Mutating a nanobody against a pentapeptide repeat protein

The target is a pentapeptide repeat family protein from Cyanophyceae.

Target sequence: MTQTIAQCALQGASELLSRYQRGERHFPQSCLEYAFLRGADLRGANLEGSDLHGANLRYANLRGSNLAKADLRCADLRYADLEGACLEGANLRGSLYNHSTCFPVGFDPVTAGMQPFEF

Starting nanobody, numbered sequentially along the chain: QVQLAETGGGLVQPGGARTLSCAASESTSRIRRWGWYRQAPGKPRELVAEININGDTDYGDSLKGRFTISRDNAANTVNLQMNNLAPEDTALYYCNAFVTYRGDASEYWGQGTQVTVSS

All structures and binding changes described here are computed predictions, not experimental observations.

The first mutant, Gly103Asp in CDR3, is predicted to bind more tightly than the starting nanobody. Glycine only grazes the target, whereas aspartate forms salt bridges with target Arg73 and Arg93 and rests against the latter. Nearby, binder Ala105 moves its backbone hydrogen bond from target Gly94 to Gln115 and loses contact with Leu96. The likely benefit is a negative charge beside a positive patch. This mutant becomes the incumbent, the design on which further mutations are made.

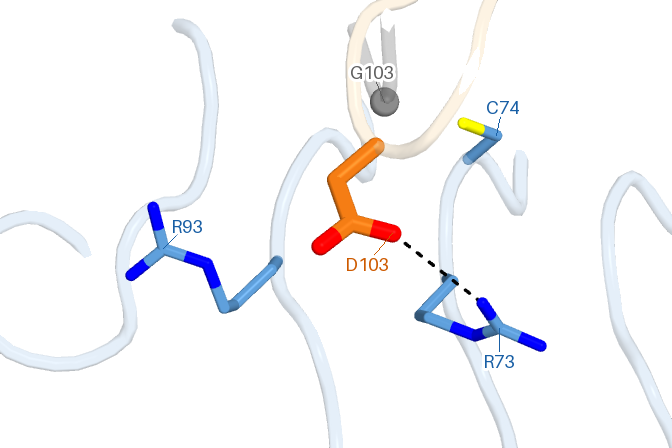
Gly103Asp with target Arg73, Cys74 and Arg93, showing the old side chain in gray, the new one in orange and target residues in blue. Dashes in these pictures mark polar contacts in a single prediction; some don't hold up in repeat predictions, and the text doesn't count them.

Ile51Pro in CDR2 ranks far lower than the incumbent and is dropped. Isoleucine has only marginal contact with target Phe36, and the mutant cannot be placed reliably on the target, so there are no new contacts to compare. Proline restricts the backbone and lacks an amide hydrogen, so it may distort the strand carrying binder Glu50 and Asn52.

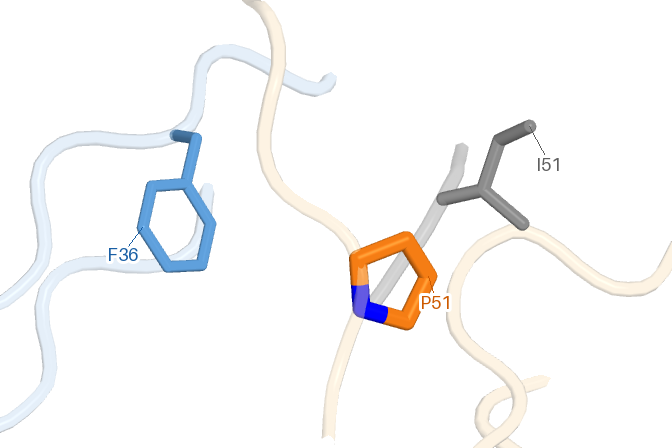
Ile51Pro with target Phe36.

Arg102Trp in CDR3 leaves predicted affinity about the same, and arginine stays. Either residue merely brushes target His53 and Cys74, which suggests that the aromatic ring finds no useful surface here.

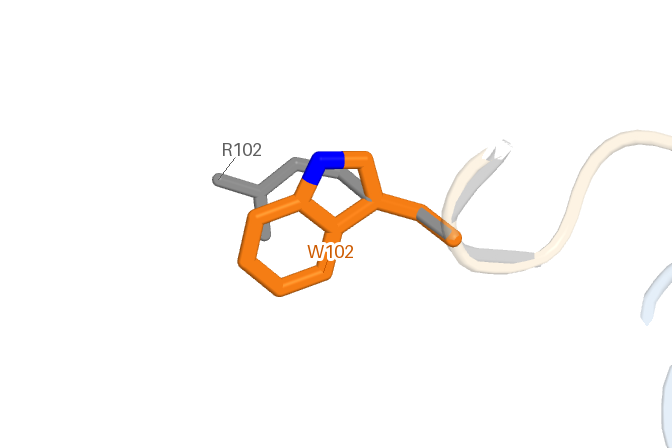
Arg102Trp, with no target residue near enough to be drawn.

Arg32Trp in CDR1, together with Asp58Glu in CDR2, is strongly disfavored by the calculation. Tryptophan lies against target Tyr34 as arginine does. Glutamate keeps the contact with target Phe36 but loses aspartate's salt bridge to Arg38, despite having the same charge. Binder Asn52 also gains packing against target Tyr34, while binder Thr100 leaves target Cys74. The longer acid may fit poorly or the bulky ring may disturb its neighbors, but the effects cannot be separated. Neither mutation is kept.

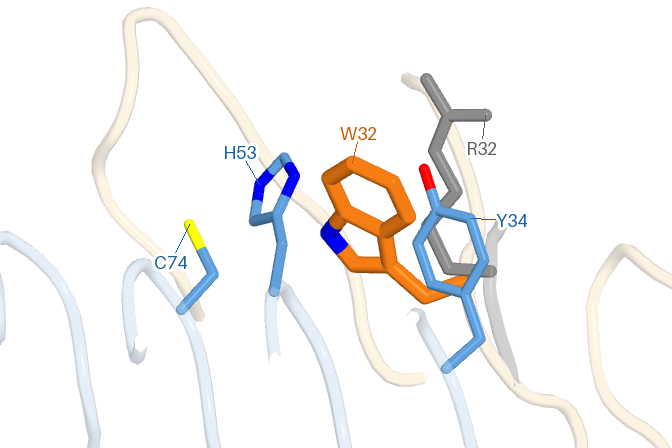
Arg32Trp with target Tyr34, His53 and Cys74.

With Asp58Val, predicted affinity decreases, so aspartate stays. Valine still meets target Phe36 but cannot pair with Arg38. No other contact changes, which points to the salt bridge as the valuable part of binder Asp58.

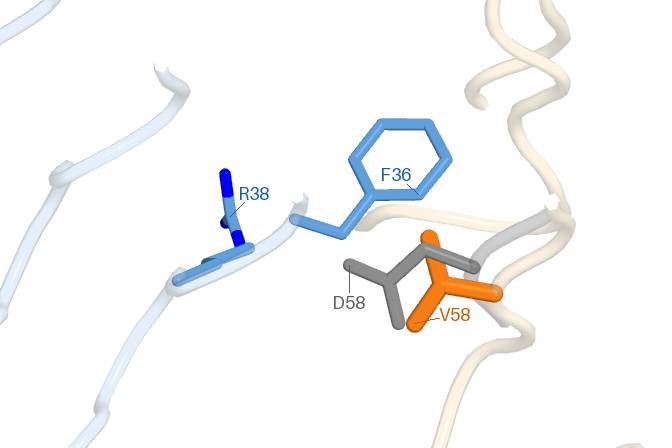
Asp58Val with target Phe36 and Arg38.

Phe98Leu in CDR3 ranks about level with the incumbent and is not adopted. Phenylalanine sits against target Leu96, which the smaller leucine scarcely reaches. Binder Arg33 gains packing against target Asp76, and binder Ala105 loses it against target Cys74. The aromatic ring appears dispensable in this setting.

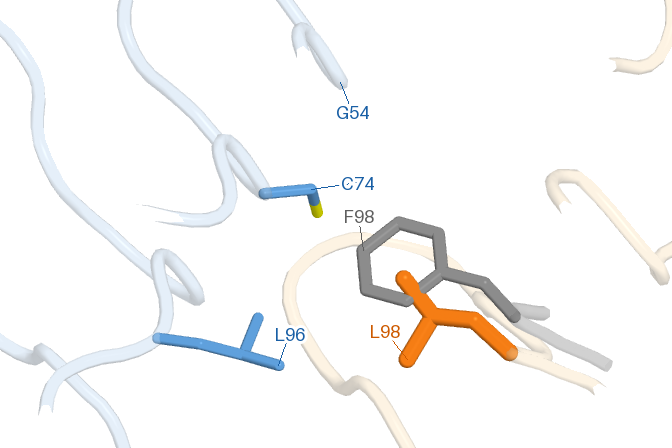
Phe98Leu with target Gly54, Cys74 and Leu96.

The Asp103Gln mutant is predicted to bind more weakly. Glutamine remains against target Arg93, but its neutral amide cannot form aspartate's salt bridges to Arg73 and Arg93. This supports the idea that charge matters more here than simply filling space, and the incumbent keeps Asp103.

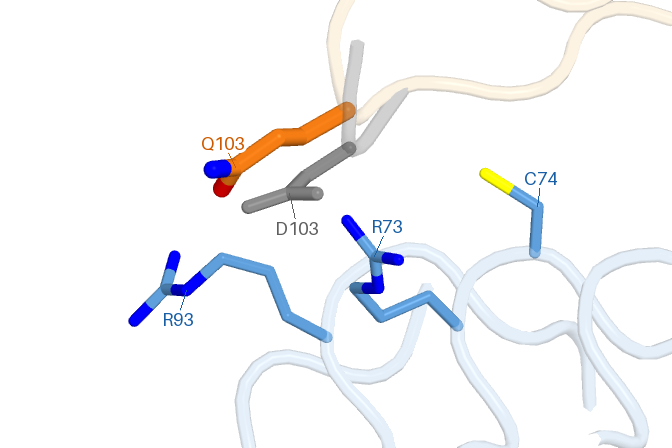
Asp103Gln with target Arg73, Cys74 and Arg93.

Phe98Met makes no appreciable difference to predicted affinity, and the incumbent stands. Methionine, flexible and hydrophobic, takes over phenylalanine's contact with target Leu96, while binder Arg33 adds packing against target Asp76. One nonpolar side chain seems to stand in for the other.

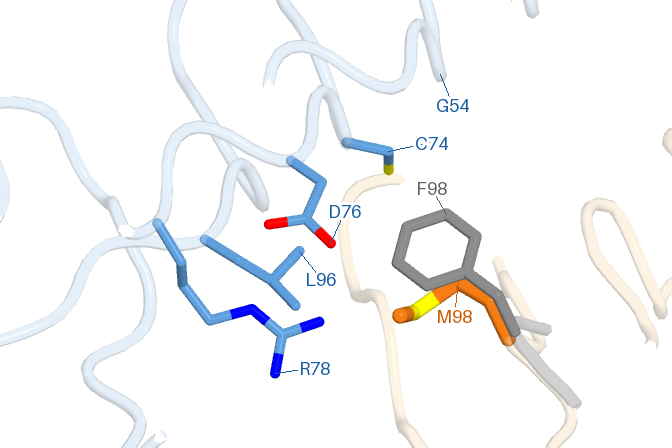
Phe98Met with target Gly54, Cys74, Asp76, Arg78 and Leu96.

Ile51Thr is neither favored nor disfavored, so it is set aside. Threonine, like isoleucine, only skims target Phe36, and a new hydrogen bond from binder Asn54 to the backbone of target Glu33 brings no evident gain. Tolerance of this smaller, polar residue suggests that proline's problem lies in the backbone.

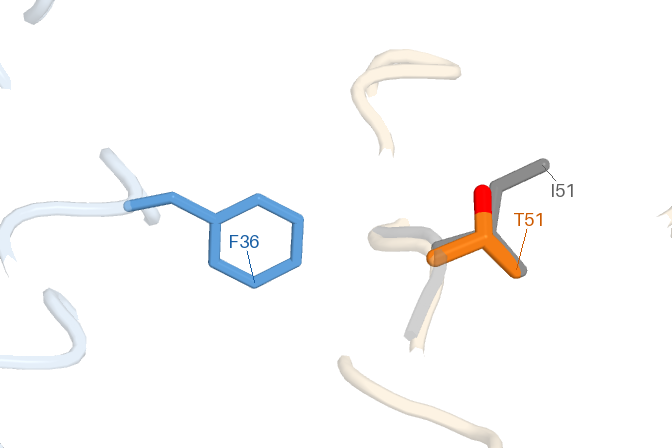
Ile51Thr with target Phe36.

Thr100Ile and Tyr101Gly come together in CDR3, and predicted affinity increases. Threonine touches target Cys74, while isoleucine extends that contact to Tyr34 and Gly54. Tyrosine at 101 has no stable partner, but the glycine backbone hydrogen bonds to target His53, and the backbone of binder Arg102 now bonds to target His53 and Arg73. In exchange, binder Asp103 loses its salt bridge to target Arg73, and binder Ala105 loses contact with target Cys74. Plausibly, glycine lets the loop settle closer while isoleucine covers more nonpolar surface, though neither can be credited alone. Both enter the incumbent.

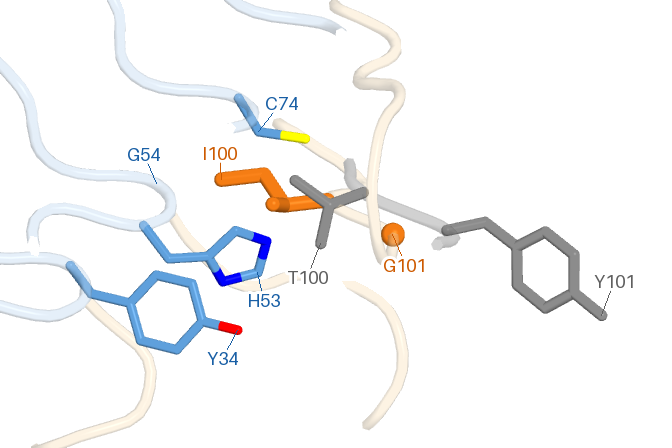
Thr100Ile and Tyr101Gly with target Tyr34, His53, Gly54 and Cys74.

Phe98Met, made on this new incumbent, ranks higher and is carried forward. Methionine again replaces phenylalanine against target Leu96, and binder Ala105 regains its contact with target Cys74. The same mutation is neutral without the changes at 100 and 101, so a flexible side chain may suit the altered loop better. A neutral mutation can be worth revisiting once its neighbors change.

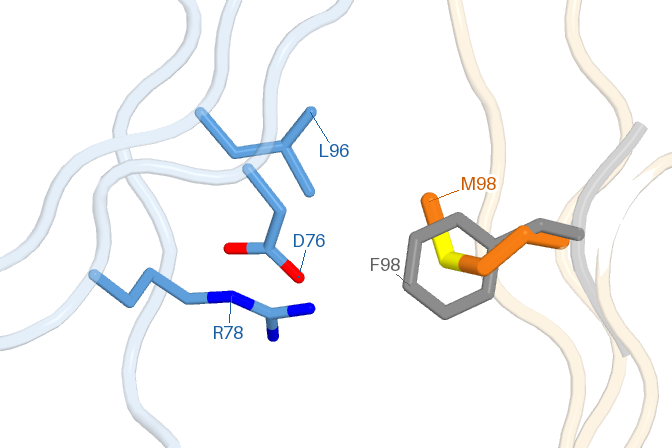
Phe98Met with target Asp76, Arg78 and Leu96.

Arg102His is predicted to bind about as tightly as the incumbent and is not kept. The hydrogen bonds to target His53 and Arg73 come from the backbone and survive the swap. Histidine removes the close approach of like charges at target Arg73, but binder Asp103 loses packing against target Arg93, perhaps offsetting any relief.

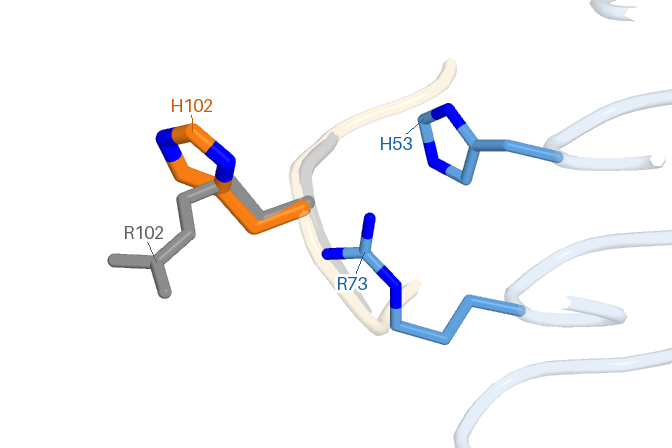
Arg102His with target His53 and Arg73.

Arg32Lys leaves the ranking essentially unchanged, and arginine remains. Both side chains lie against target Tyr34, probably because either offers a long aliphatic stem and a positive tip that suit an aromatic ring.

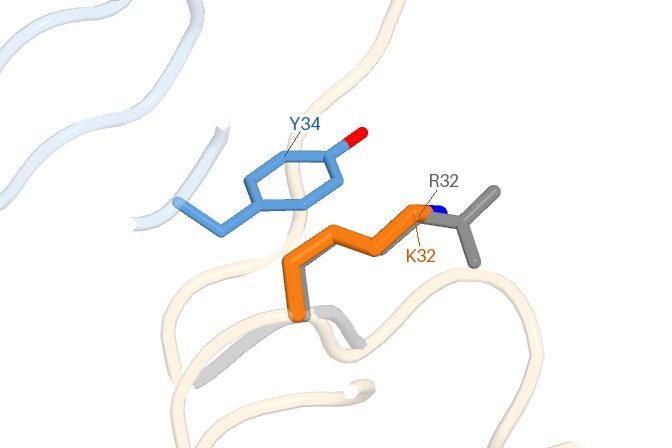
Arg32Lys with target Tyr34.

When Arg33Leu in CDR1 is combined with Ile100Leu, predicted affinity decreases sharply. Binder Arg33 forms a salt bridge with target Asp76 and contacts Phe36 and Asn56, whereas leucine retains only Phe36. At 100, leucine keeps target Cys74 but gives up Tyr34 and Gly54. Binder Tyr59 and Ala105 also lose contacts with target Arg38 and Cys74, respectively.

The mutant does remove a positive charge near target Arg58 and Arg78, and its gains include bonds from binder Tyr37 and Glu50 to target Arg58, but these evidently fall short. The lost charge pair and the altered branching at 100 are both plausible causes, and both mutations are discarded.

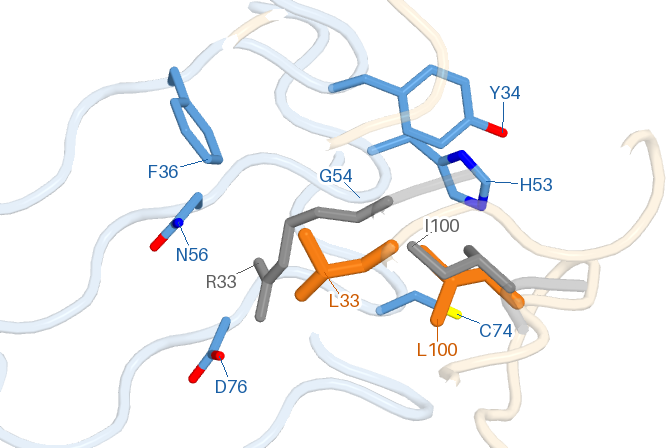
Arg33Leu and Ile100Leu with target Tyr34, Phe36, His53, Gly54, Asn56, Cys74 and Asp76.

Tyr59Trp in CDR2 ranks alongside the incumbent and is left out. Either residue hydrogen bonds to target Arg38 through its backbone, which probably explains why a larger ring matters so little.

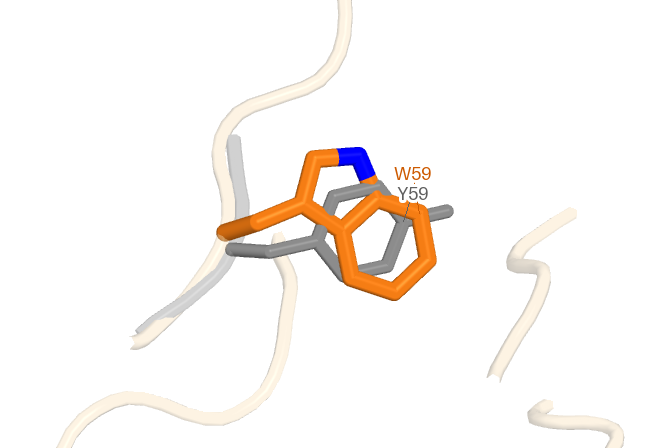
Tyr59Trp, with no target residue close enough to show.

The mutant carrying Gly101Asn and Glu107Trp in CDR3 is predicted to bind much more weakly. Asparagine loses glycine's backbone hydrogen bond to target His53. Tryptophan trades glutamate's salt bridge with target Arg78 for contact with Leu96 and a hydrogen bond to Gln115. The changes spread: binder Tyr37, Asp58 and Asp104 gain polar contacts, while binder Arg33 comes away from target Phe36 and Asn56, and binder Leu47 from target Arg38. Reduced loop flexibility, the missing negative charge or both could be responsible. The incumbent stands.

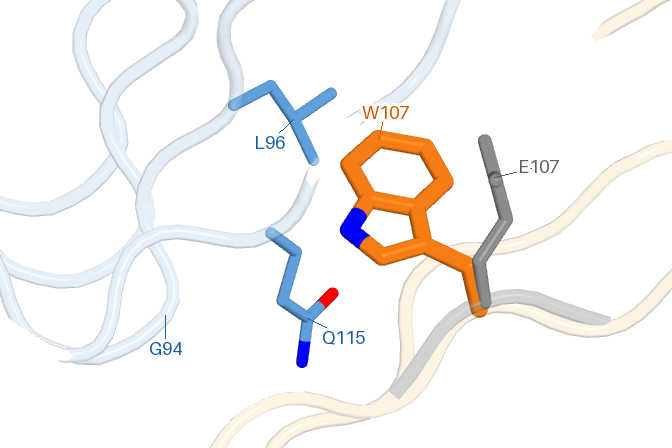
Glu107Trp with target Gly94, Leu96 and Gln115, with the old binder laid onto the new pose.

Glu50Asp in CDR2 has little effect on predicted affinity and is not adopted. The shorter acid still contacts target Phe36 and hydrogen bonds to Asn56, so either length appears to serve.

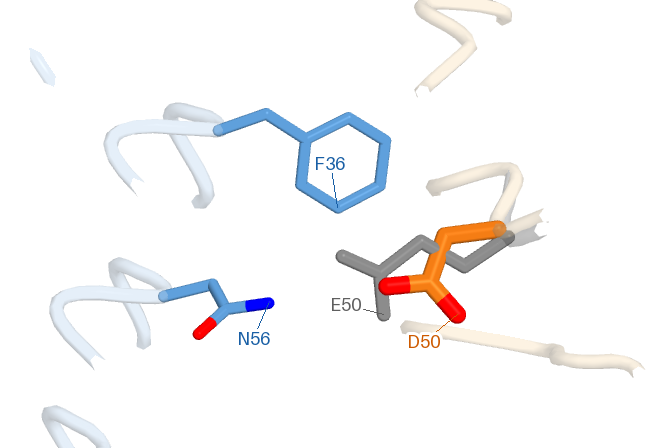
Glu50Asp with target Phe36 and Asn56.

The best design overall carries Phe98Met, Thr100Ile, Tyr101Gly and Gly103Asp. It ranks far higher than the starting nanobody, and its interface is predicted with confidence.

Final sequence: QVQLAETGGGLVQPGGARTLSCAASESTSRIRRWGWYRQAPGKPRELVAEININGDTDYGDSLKGRFTISRDNAANTVNLQMNNLAPEDTALYYCNAMVIGRDDASEYWGQGTQVTVSS

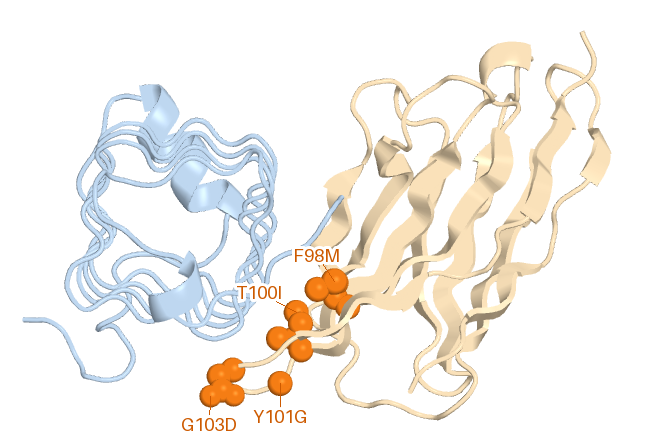
The final complex, with the target in pale blue, the binder in pale orange and the side chains that differ from the start as orange spheres.

Against this target, the predictions favor acidic side chains that reach its loop arginines: binder Asp58 at target Arg38, and binder Asp103 at target Arg93. Single mutations support both. Binder Glu107 at target Arg78 and the reverse pairing, binder Arg33 at target Asp76, also look worth keeping, although that evidence comes from double mutants.

In CDR3, the calculation prefers Ile100 against target Tyr34, Gly54 and Cys74 in combination with Gly101, whose backbone meets target His53. With those in place, it favors flexible, hydrophobic Met98 against target Leu96. Binder CDR1 and CDR2 cover target Tyr34 and Phe36 and accept conservative swaps at 32 and 50, while binder positions 59 and 102, which bond through the backbone, tolerate the side chains tried. The predictions argue against proline at 51 and against neutralizing 58 or 103, and they suggest caution with any mutation that breaks a salt bridge, even when it preserves the charge.